# Fitting a nanobody to a DUF86 domain-containing protein

How can a binder cover exposed aromatic and aliphatic side chains while satisfying the charges around them? That is the problem posed by this mostly helical site on a DUF86 domain-containing protein from Bacteroidota.

Target: MKKNKDSYRYRLEHIIDAMNKIELISKDLSREKFVSDIAAGSAVCYQFLIIGEAIASLPAEMTNQYDYPWYKPRSFRNFLAHEYFGVDLIMVFDTIKKDLPELRQLITMMISDLQK

Starting nanobody: EVQLQASGGGLVQAGGSLRLSCAASGRTSSISSMAWFRQAPGKEREFVTAIDLIGGSTSYTDSVKGRFTISRDNAKNTVYLEMNSLKPEDTAVYYCATHSSPLSSKPDRPNYYDYWGQGTQVTVSS

Folding the sequences together gives this model.
Amino acid sequence: MKKNKDSYRYRLEHIIDAMNKIELISKDLSREKFVSDIAAGSAVCYQFLIIGEAIASLPAEMTNQYDYPWYKPRSFRNFLAHEYFGVDLIMVFDTIKKDLPELRQLITMMISDLQK
Amino acid sequence: EVQLQASGGGLVQAGGSLRLSCAASGRTSSISSMAWFRQAPGKEREFVTAIDLIGGSTSYTDSVKGRFTISRDNAKNTVYLEMNSLKPEDTAVYYCATHSSPLSSKPDRPNYYDYWGQGTQVTVSS
């Protein structure tokens, strides 16, 4: 019980750390600059791979308590890993701006819930 | 920049069938999801169905489950809506829409969709 909570908290904090790195890498980049910056684009994609794999390692008993399509971060990770030539960095940039804030809020809430 | 062309609407008797198409052009590589919405006169635009082009999953509003089927072509540039067992309440302008948000939890929210087609009229007579 306590050991499982500590392990789950570590995984959730790992996800937050990856999100922090994405935000740091992309903070001052416009859409146009991000799409043309191969180093930033590759670094952000790598962090999304980390996020998707970490989410896949979370137990169903935890994720089932939250109303979120947990298959989507896994599907996105698989897409990024296997479709290198098909990845449009506009989609990656839009993921940062449109999706990441809500996912961060959810993971933060999950961490808080474990401390109760 | 994505452009969408919806087609396939028309007049059909209750119980009939129609197939709608939504063809995407422009920067289609940025599309992560395509959806159908509909709007009847005097009503708000409502979600009908969506397909996730990244993972292939589909979602439907309750009133169309079992009657409507969303699908895509191999190139992922065209999405279809097969409508069976049509009812007068299905009468509406049908709009297709796309977004580039692969992690979105809210396929039924119109404000998450970046690009919209002009719509195609479906009229179901009793």

All structures and substitution effects here are inferred by computation, not measured. Numbering is sequential along each chain, with no antibody scheme, and residues belong to the binder unless marked as the target's. Each design modifies the baseline, the best sequence so far.

## 1. G55A/H99I

Problem: Is predicted binding worse or better with G55A/H99I?

Solution: Better, and this design becomes the baseline. In CDR2, Gly55 only grazes target Ser75, whereas alanine rests against target Tyr71, plausibly adding nonpolar contact. Nearby, Asp52 gains a salt bridge to target Lys72. CDR3 position 99 stays marginal to the interface, but either substitution could contribute.

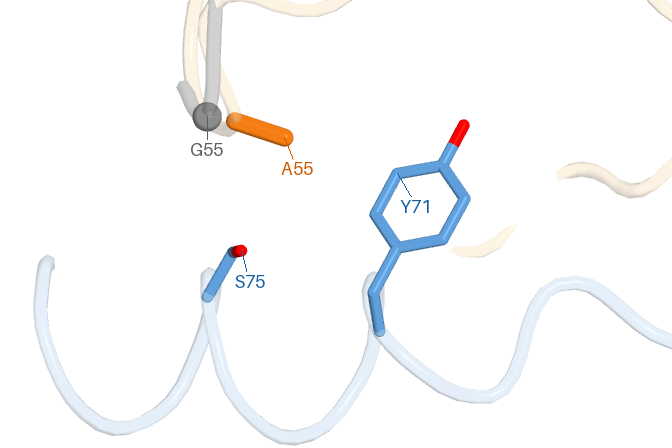
G55A beside target Tyr71 and Ser75, with the old residue gray, the new orange and the target blue. These views use one predicted model apiece and draw its polar contacts as dashes; some don't hold up in repeat predictions, and the text doesn't count them.

## 2. R27K/I54L

Problem: If we make R27K/I54L, do we lose affinity?

Solution: Yes, predicted affinity falls, so the baseline stays. In CDR1, Arg27 pairs with target Asp88 and lies against target Ile90. Lysine keeps the charge but loses the bridge, perhaps for lack of reach. In CDR2, Leu54 trades target Ser75 for target Phe76.

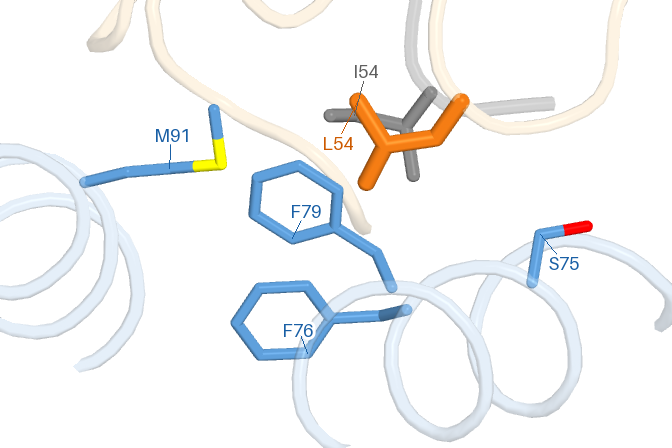
I54L near target Ser75, Phe76, Phe79 and Met91.

## 3. S100D/S104T

Problem: Identify the impact of S100D/S104T on binding strength.

Solution: Computed binding strength decreases. In CDR3, Ser100 hydrogen-bonds to target Asp94. Aspartate puts a like charge there, which may outweigh its new salt bridge to target Arg31. Thr104 keeps the backbone hydrogen bond to target Lys72 and adds one to target Asp99.

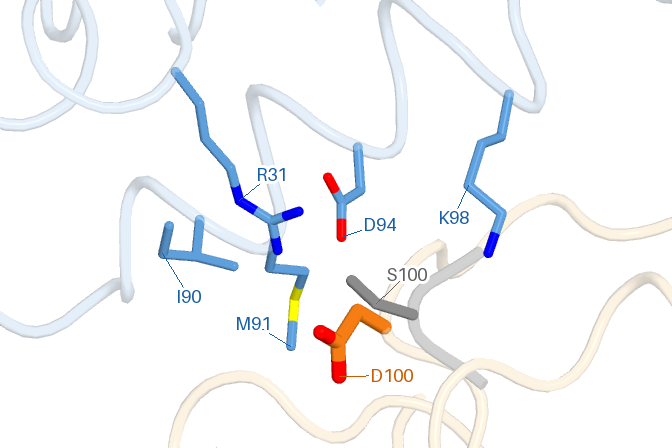
S100D near target Arg31, Asp94 and Lys98.

## 4. A55G/S57P/I99M

Problem: What is the expected affinity change for A55G/S57P/I99M?

Solution: A decrease. CDR2 seems to loosen around target Tyr71: Gly55 gives up its contact with the ring, and Pro57 lacks serine's hydrogen bond. The bridge from Asp52 to target Lys72 also disappears, while Met99 makes no lasting contact.

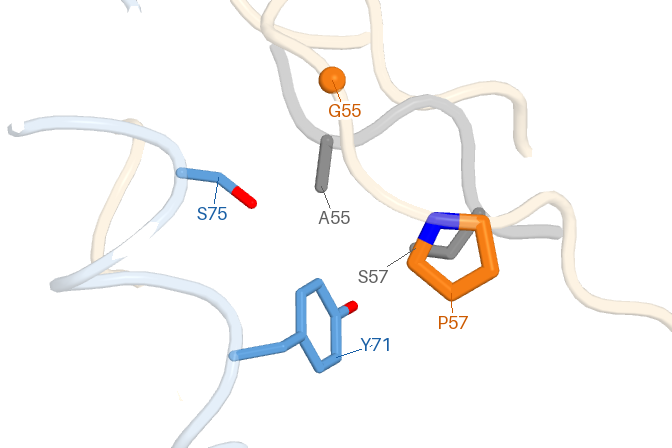
S57P and A55G beside target Tyr71 and Ser75.

## 5. I54L/L103M

Problem: Can you tell whether I54L/L103M improves or worsens binding?

Solution: It is predicted to worsen it. In CDR3, Leu103 nestles among target Lys72, Pro73, Phe76, Thr95 and Asp99. Unbranched methionine may fit less snugly, losing contact with target Lys72 and a backbone hydrogen bond to target Tyr68. Leu54 again shifts toward target Phe76 and could share the blame.

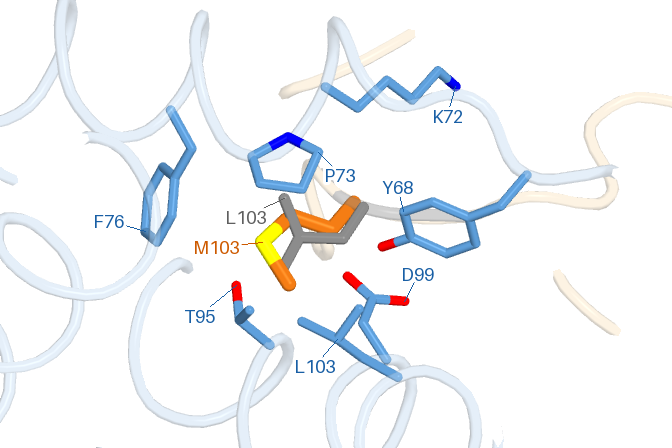
L103M among target Tyr68, Lys72, Pro73 and Phe76.

## 6. S57V/P102A/Y112E

Problem: Does S57V/P102A/Y112E affect how the nanobody binds?

Solution: It seems to: modelled binding improves, and all three substitutions join the baseline. Ala102 keeps proline's contacts with target Phe76 and Met91 and adds backbone hydrogen bonds to target Thr95 and Asp99, plausibly because removing the ring frees a backbone NH. Val57 still touches target Tyr71, without serine's hydrogen bond. Where CDR3's Tyr112 has no stable contact, glutamate gains a backbone hydrogen bond to target Lys98, despite approaching the acidic target Asp99. The individual contributions cannot be separated.

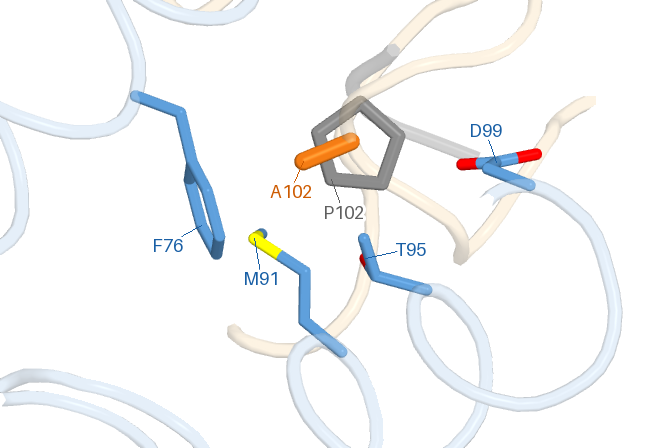
P102A near target Phe76, Met91, Thr95 and Asp99.

## 7. R27Y/I54D/L103V

Problem: Is predicted binding worse or better with R27Y/I54D/L103V?

Solution: Far worse. No reliable bound arrangement emerges, so explanations rest on the baseline's contacts. Tyrosine cannot replace Arg27's salt bridge, Asp54 would bring charge against target Phe76, Phe79 and Met91, and valine may be too short to fill Leu103's place.

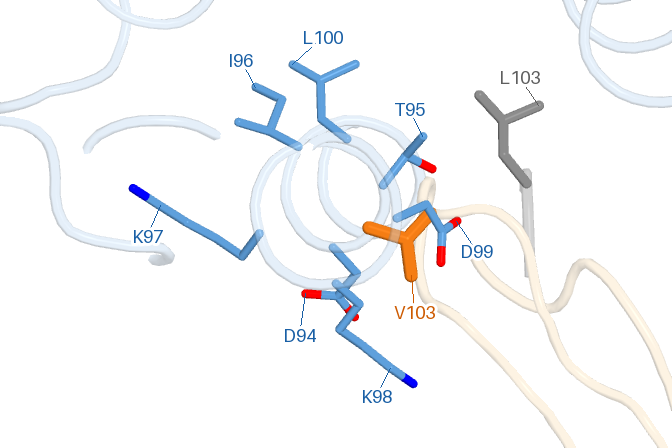
L103V laid onto the baseline's pose, near target Thr95, Lys98 and Asp99.

## 8. A102S/L103T

Problem: If we make A102S/L103T, do we lose affinity?

Solution: Yes, predicted affinity falls sharply. Ser102 adds a hydrogen bond to target Thr95 and Thr103 adds one to target Asp99, but leucine's packing against target Phe76 and Thr95 is lost. Hydroxyls already bond well with water, so their new partnerships probably repay little of that loss.

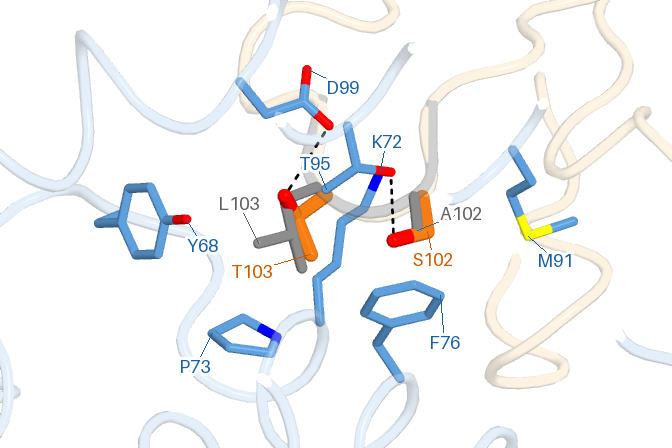
L103T and A102S near target Phe76, Thr95 and Asp99.

## 9. R27M/A102Y/S105R

Problem: Identify the impact of R27M/A102Y/S105R on binding strength.

Solution: Computed binding strength decreases. Met27 retains contact with target Ile90 but cannot form the salt bridge to target Asp88. In CDR3, Arg105 loses serine's hydrogen bond to target Glu102. Tyr102 leaves target Met91 and reaches target Lys72 and Ser75, possibly disturbing Asp52, whose salt bridge disappears.

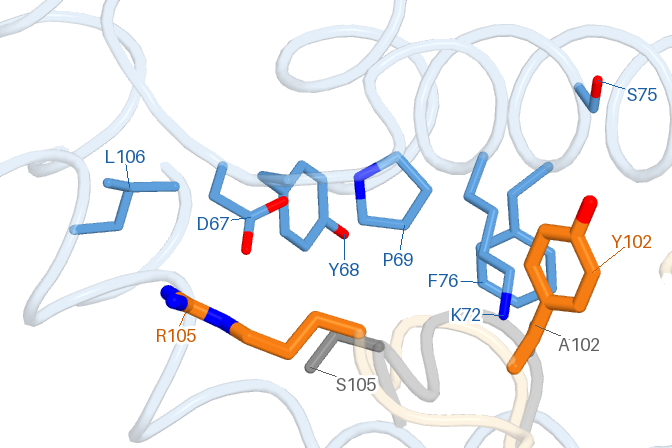
A102Y and S105R near target Tyr68, Pro69, Lys72 and Phe76.

## 10. I31G/A102Y

Problem: What is the expected affinity change for I31G/A102Y?

Solution: A decrease. Tyr102 touches more of the target than alanine does, yet Ser30, Ser32 and Ile54 each lose some packing. The ring may crowd its neighbours, or replacing Ile31, which only brushes target Met91, with glycine may slacken CDR1.

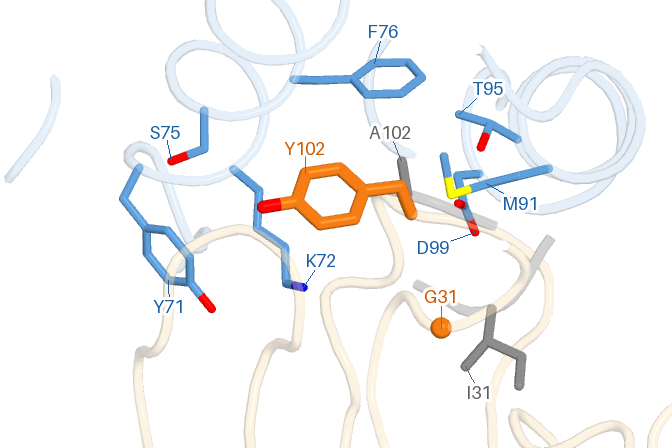
A102Y and I31G with target Lys72, Ser75, Phe76 and Met91.

## 11. R27K/L103G

Problem: Can you tell whether R27K/L103G improves or worsens binding?

Solution: It worsens modelled binding. Gly103 preserves the backbone hydrogen bond to target Asp99 but none of leucine's packing, and Lys27 again misses target Asp88. Both losses are plausible causes.

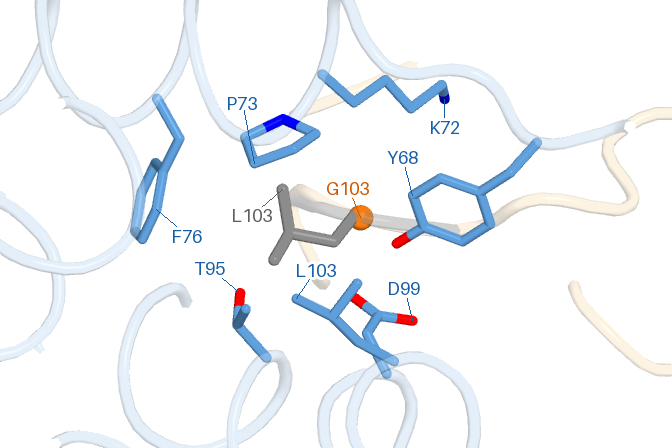
L103G among target Lys72, Pro73, Phe76, Thr95 and Asp99.

## 12. I31T/S32G

Problem: Does I31T/S32G affect how the nanobody binds?

Solution: It doesn't appear to: predicted binding is about the same, and the baseline is retained. Thr31 skims target Met91 as isoleucine does, while Gly32 gives up most of serine's contact with it. These CDR1 side chains seem to contribute little.

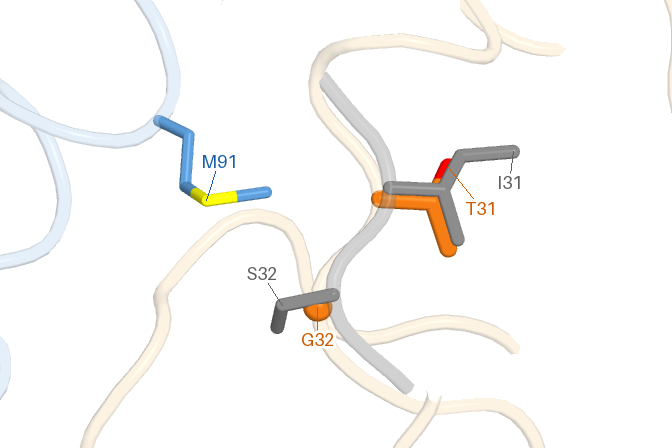
S32G and I31T beside target Met91.

## 13. A55G/V57P/A102P

Problem: Is predicted binding worse or better with A55G/V57P/A102P?

Solution: Much worse. Restoring Pro102 removes the backbone hydrogen bonds to target Thr95 and Asp99, consistent with a role for the free NH. Pro57 still meets target Tyr71, but Gly55 and Asp52 no longer do, and Asp52 loses its salt bridge. Both loops probably suffer.

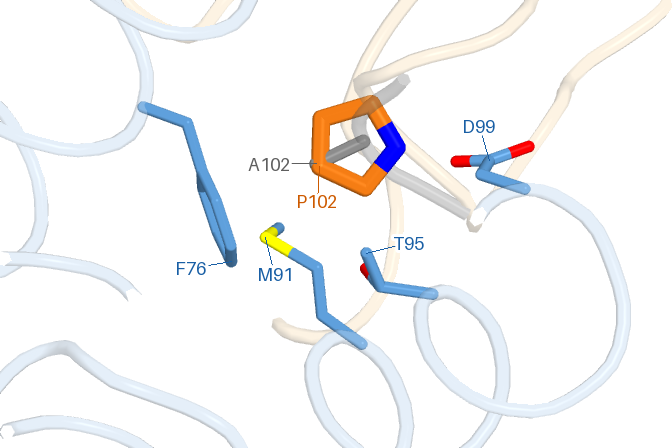
A102P near target Phe76, Met91, Thr95 and Asp99.

## 14. R27K/S30G

Problem: If we make R27K/S30G, do we lose affinity?

Solution: Yes, computed affinity falls. Lys27 holds neither of arginine's partners, target Asp88 and Ile90. Gly30 keeps its backbone hydrogen bond but loses serine's packing against the same pair. Positive charge alone seems insufficient at position 27.

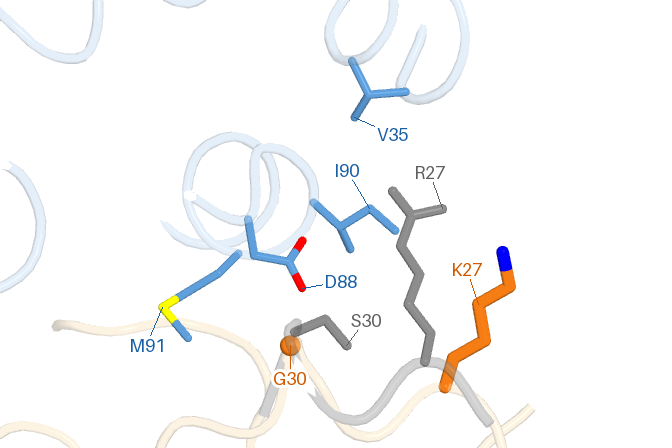
S30G and R27K near target Asp88 and Ile90.

## 15. S30W/A55T/D114Q

Problem: Identify the impact of S30W/A55T/D114Q on binding strength.

Solution: Predicted binding strength decreases. Trp30 reaches target Met91 but forfeits the backbone hydrogen bond to target Asp88. In CDR3, neutral Gln114 loses the salt bridge to target Lys98. Thr55 still contacts target Tyr71, so the polar losses may be the likelier cause.

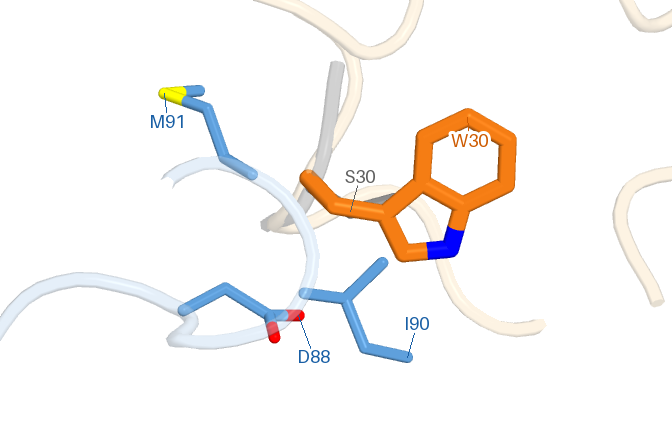
S30W near target Asp88, Ile90 and Met91.

## 16. I54Y/S101N/S104K

Problem: What is the expected affinity change for I54Y/S101N/S104K?

Solution: A large decrease. Tyr54 loses contact with target Ser75, while Asn101 and Lys104 preserve the serines' hydrogen bonds. Lys106 switches its salt bridge from target Glu102 to target Asp67. The larger side chains may strain the fit, but the contacts do not explain so steep a drop.

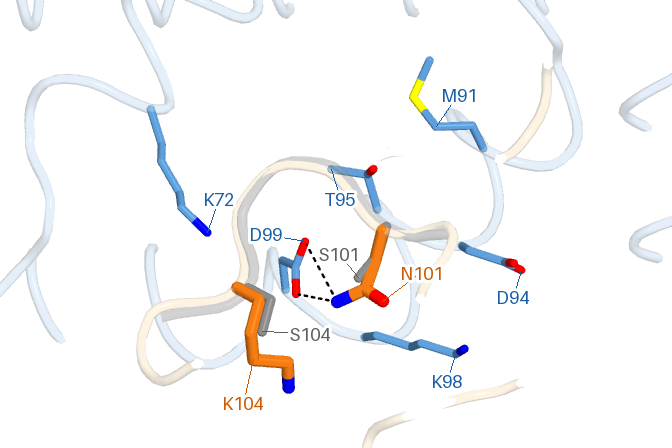
S101N and S104K near target Lys72, Asp94, Lys98 and Asp99.

## 17. S32F/I54V/D114Y

Problem: Can you tell whether S32F/I54V/D114Y improves or worsens binding?

Solution: It greatly worsens predicted binding. Ile54 spans target Ser75, Phe76, Phe79 and Met91, whereas the shorter valine reaches only target Phe79. Tyr114 leans on target Lys98 without pairing with its charge. Phe32 gains contact with target Phe76, apparently without compensating.

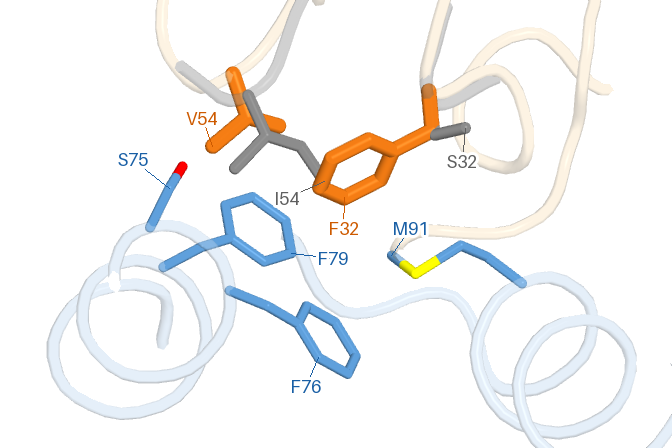
I54V and S32F near target Ser75, Phe76, Phe79 and Met91.

## What this target wants

The best sequence is design 6, which carries G55A/S57V/H99I/P102A/Y112E and is predicted to bind far better than the start, with a confidently modelled interface.

Final nanobody: EVQLQASGGGLVQAGGSLRLSCAASGRTSSISSMAWFRQAPGKEREFVTAIDLIAGVTSYTDSVKGRFTISRDNAKNTVYLEMNSLKPEDTAVYYCATISSALSSKPDRPNEYDYWGQGTQVTVSS

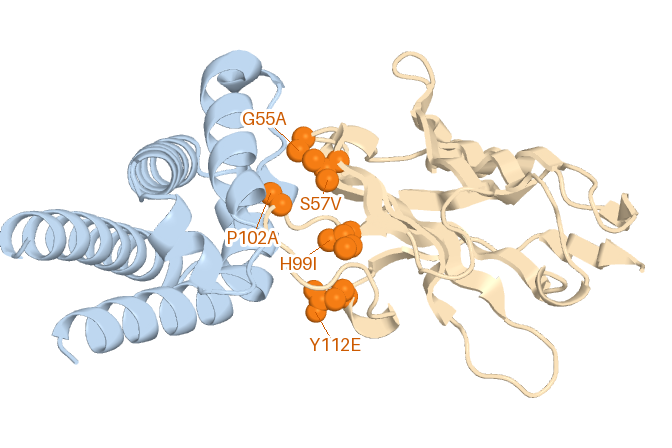
The final complex, with the target pale blue, the binder pale orange and side chains that differ from the start as orange spheres.

Because substitutions always come in groups, preferences at single positions remain inferences. At the centre, the predictions favor branched hydrophobic side chains: Ile54 against target Phe76, Phe79 and Met91, and Leu103 against target Pro73, Phe76 and Thr95. They also favor alanine at 102, small and with its backbone free to hydrogen-bond, and compact Ala55 and Val57 against target Tyr71.

Around that centre, they favor complementary charges: Arg27 with target Asp88, Asp52 with target Lys72, Lys106 with target Glu102, and Asp114 with target Lys98. Small serines at 30 and 100 appear to suit target Asp88 and Asp94, respectively.

The predictions disfavor designs that shorten, reshape or add polarity to positions 54 and 103, put proline or tyrosine at 102, place an acid at 100, or replace Arg27, even with lysine.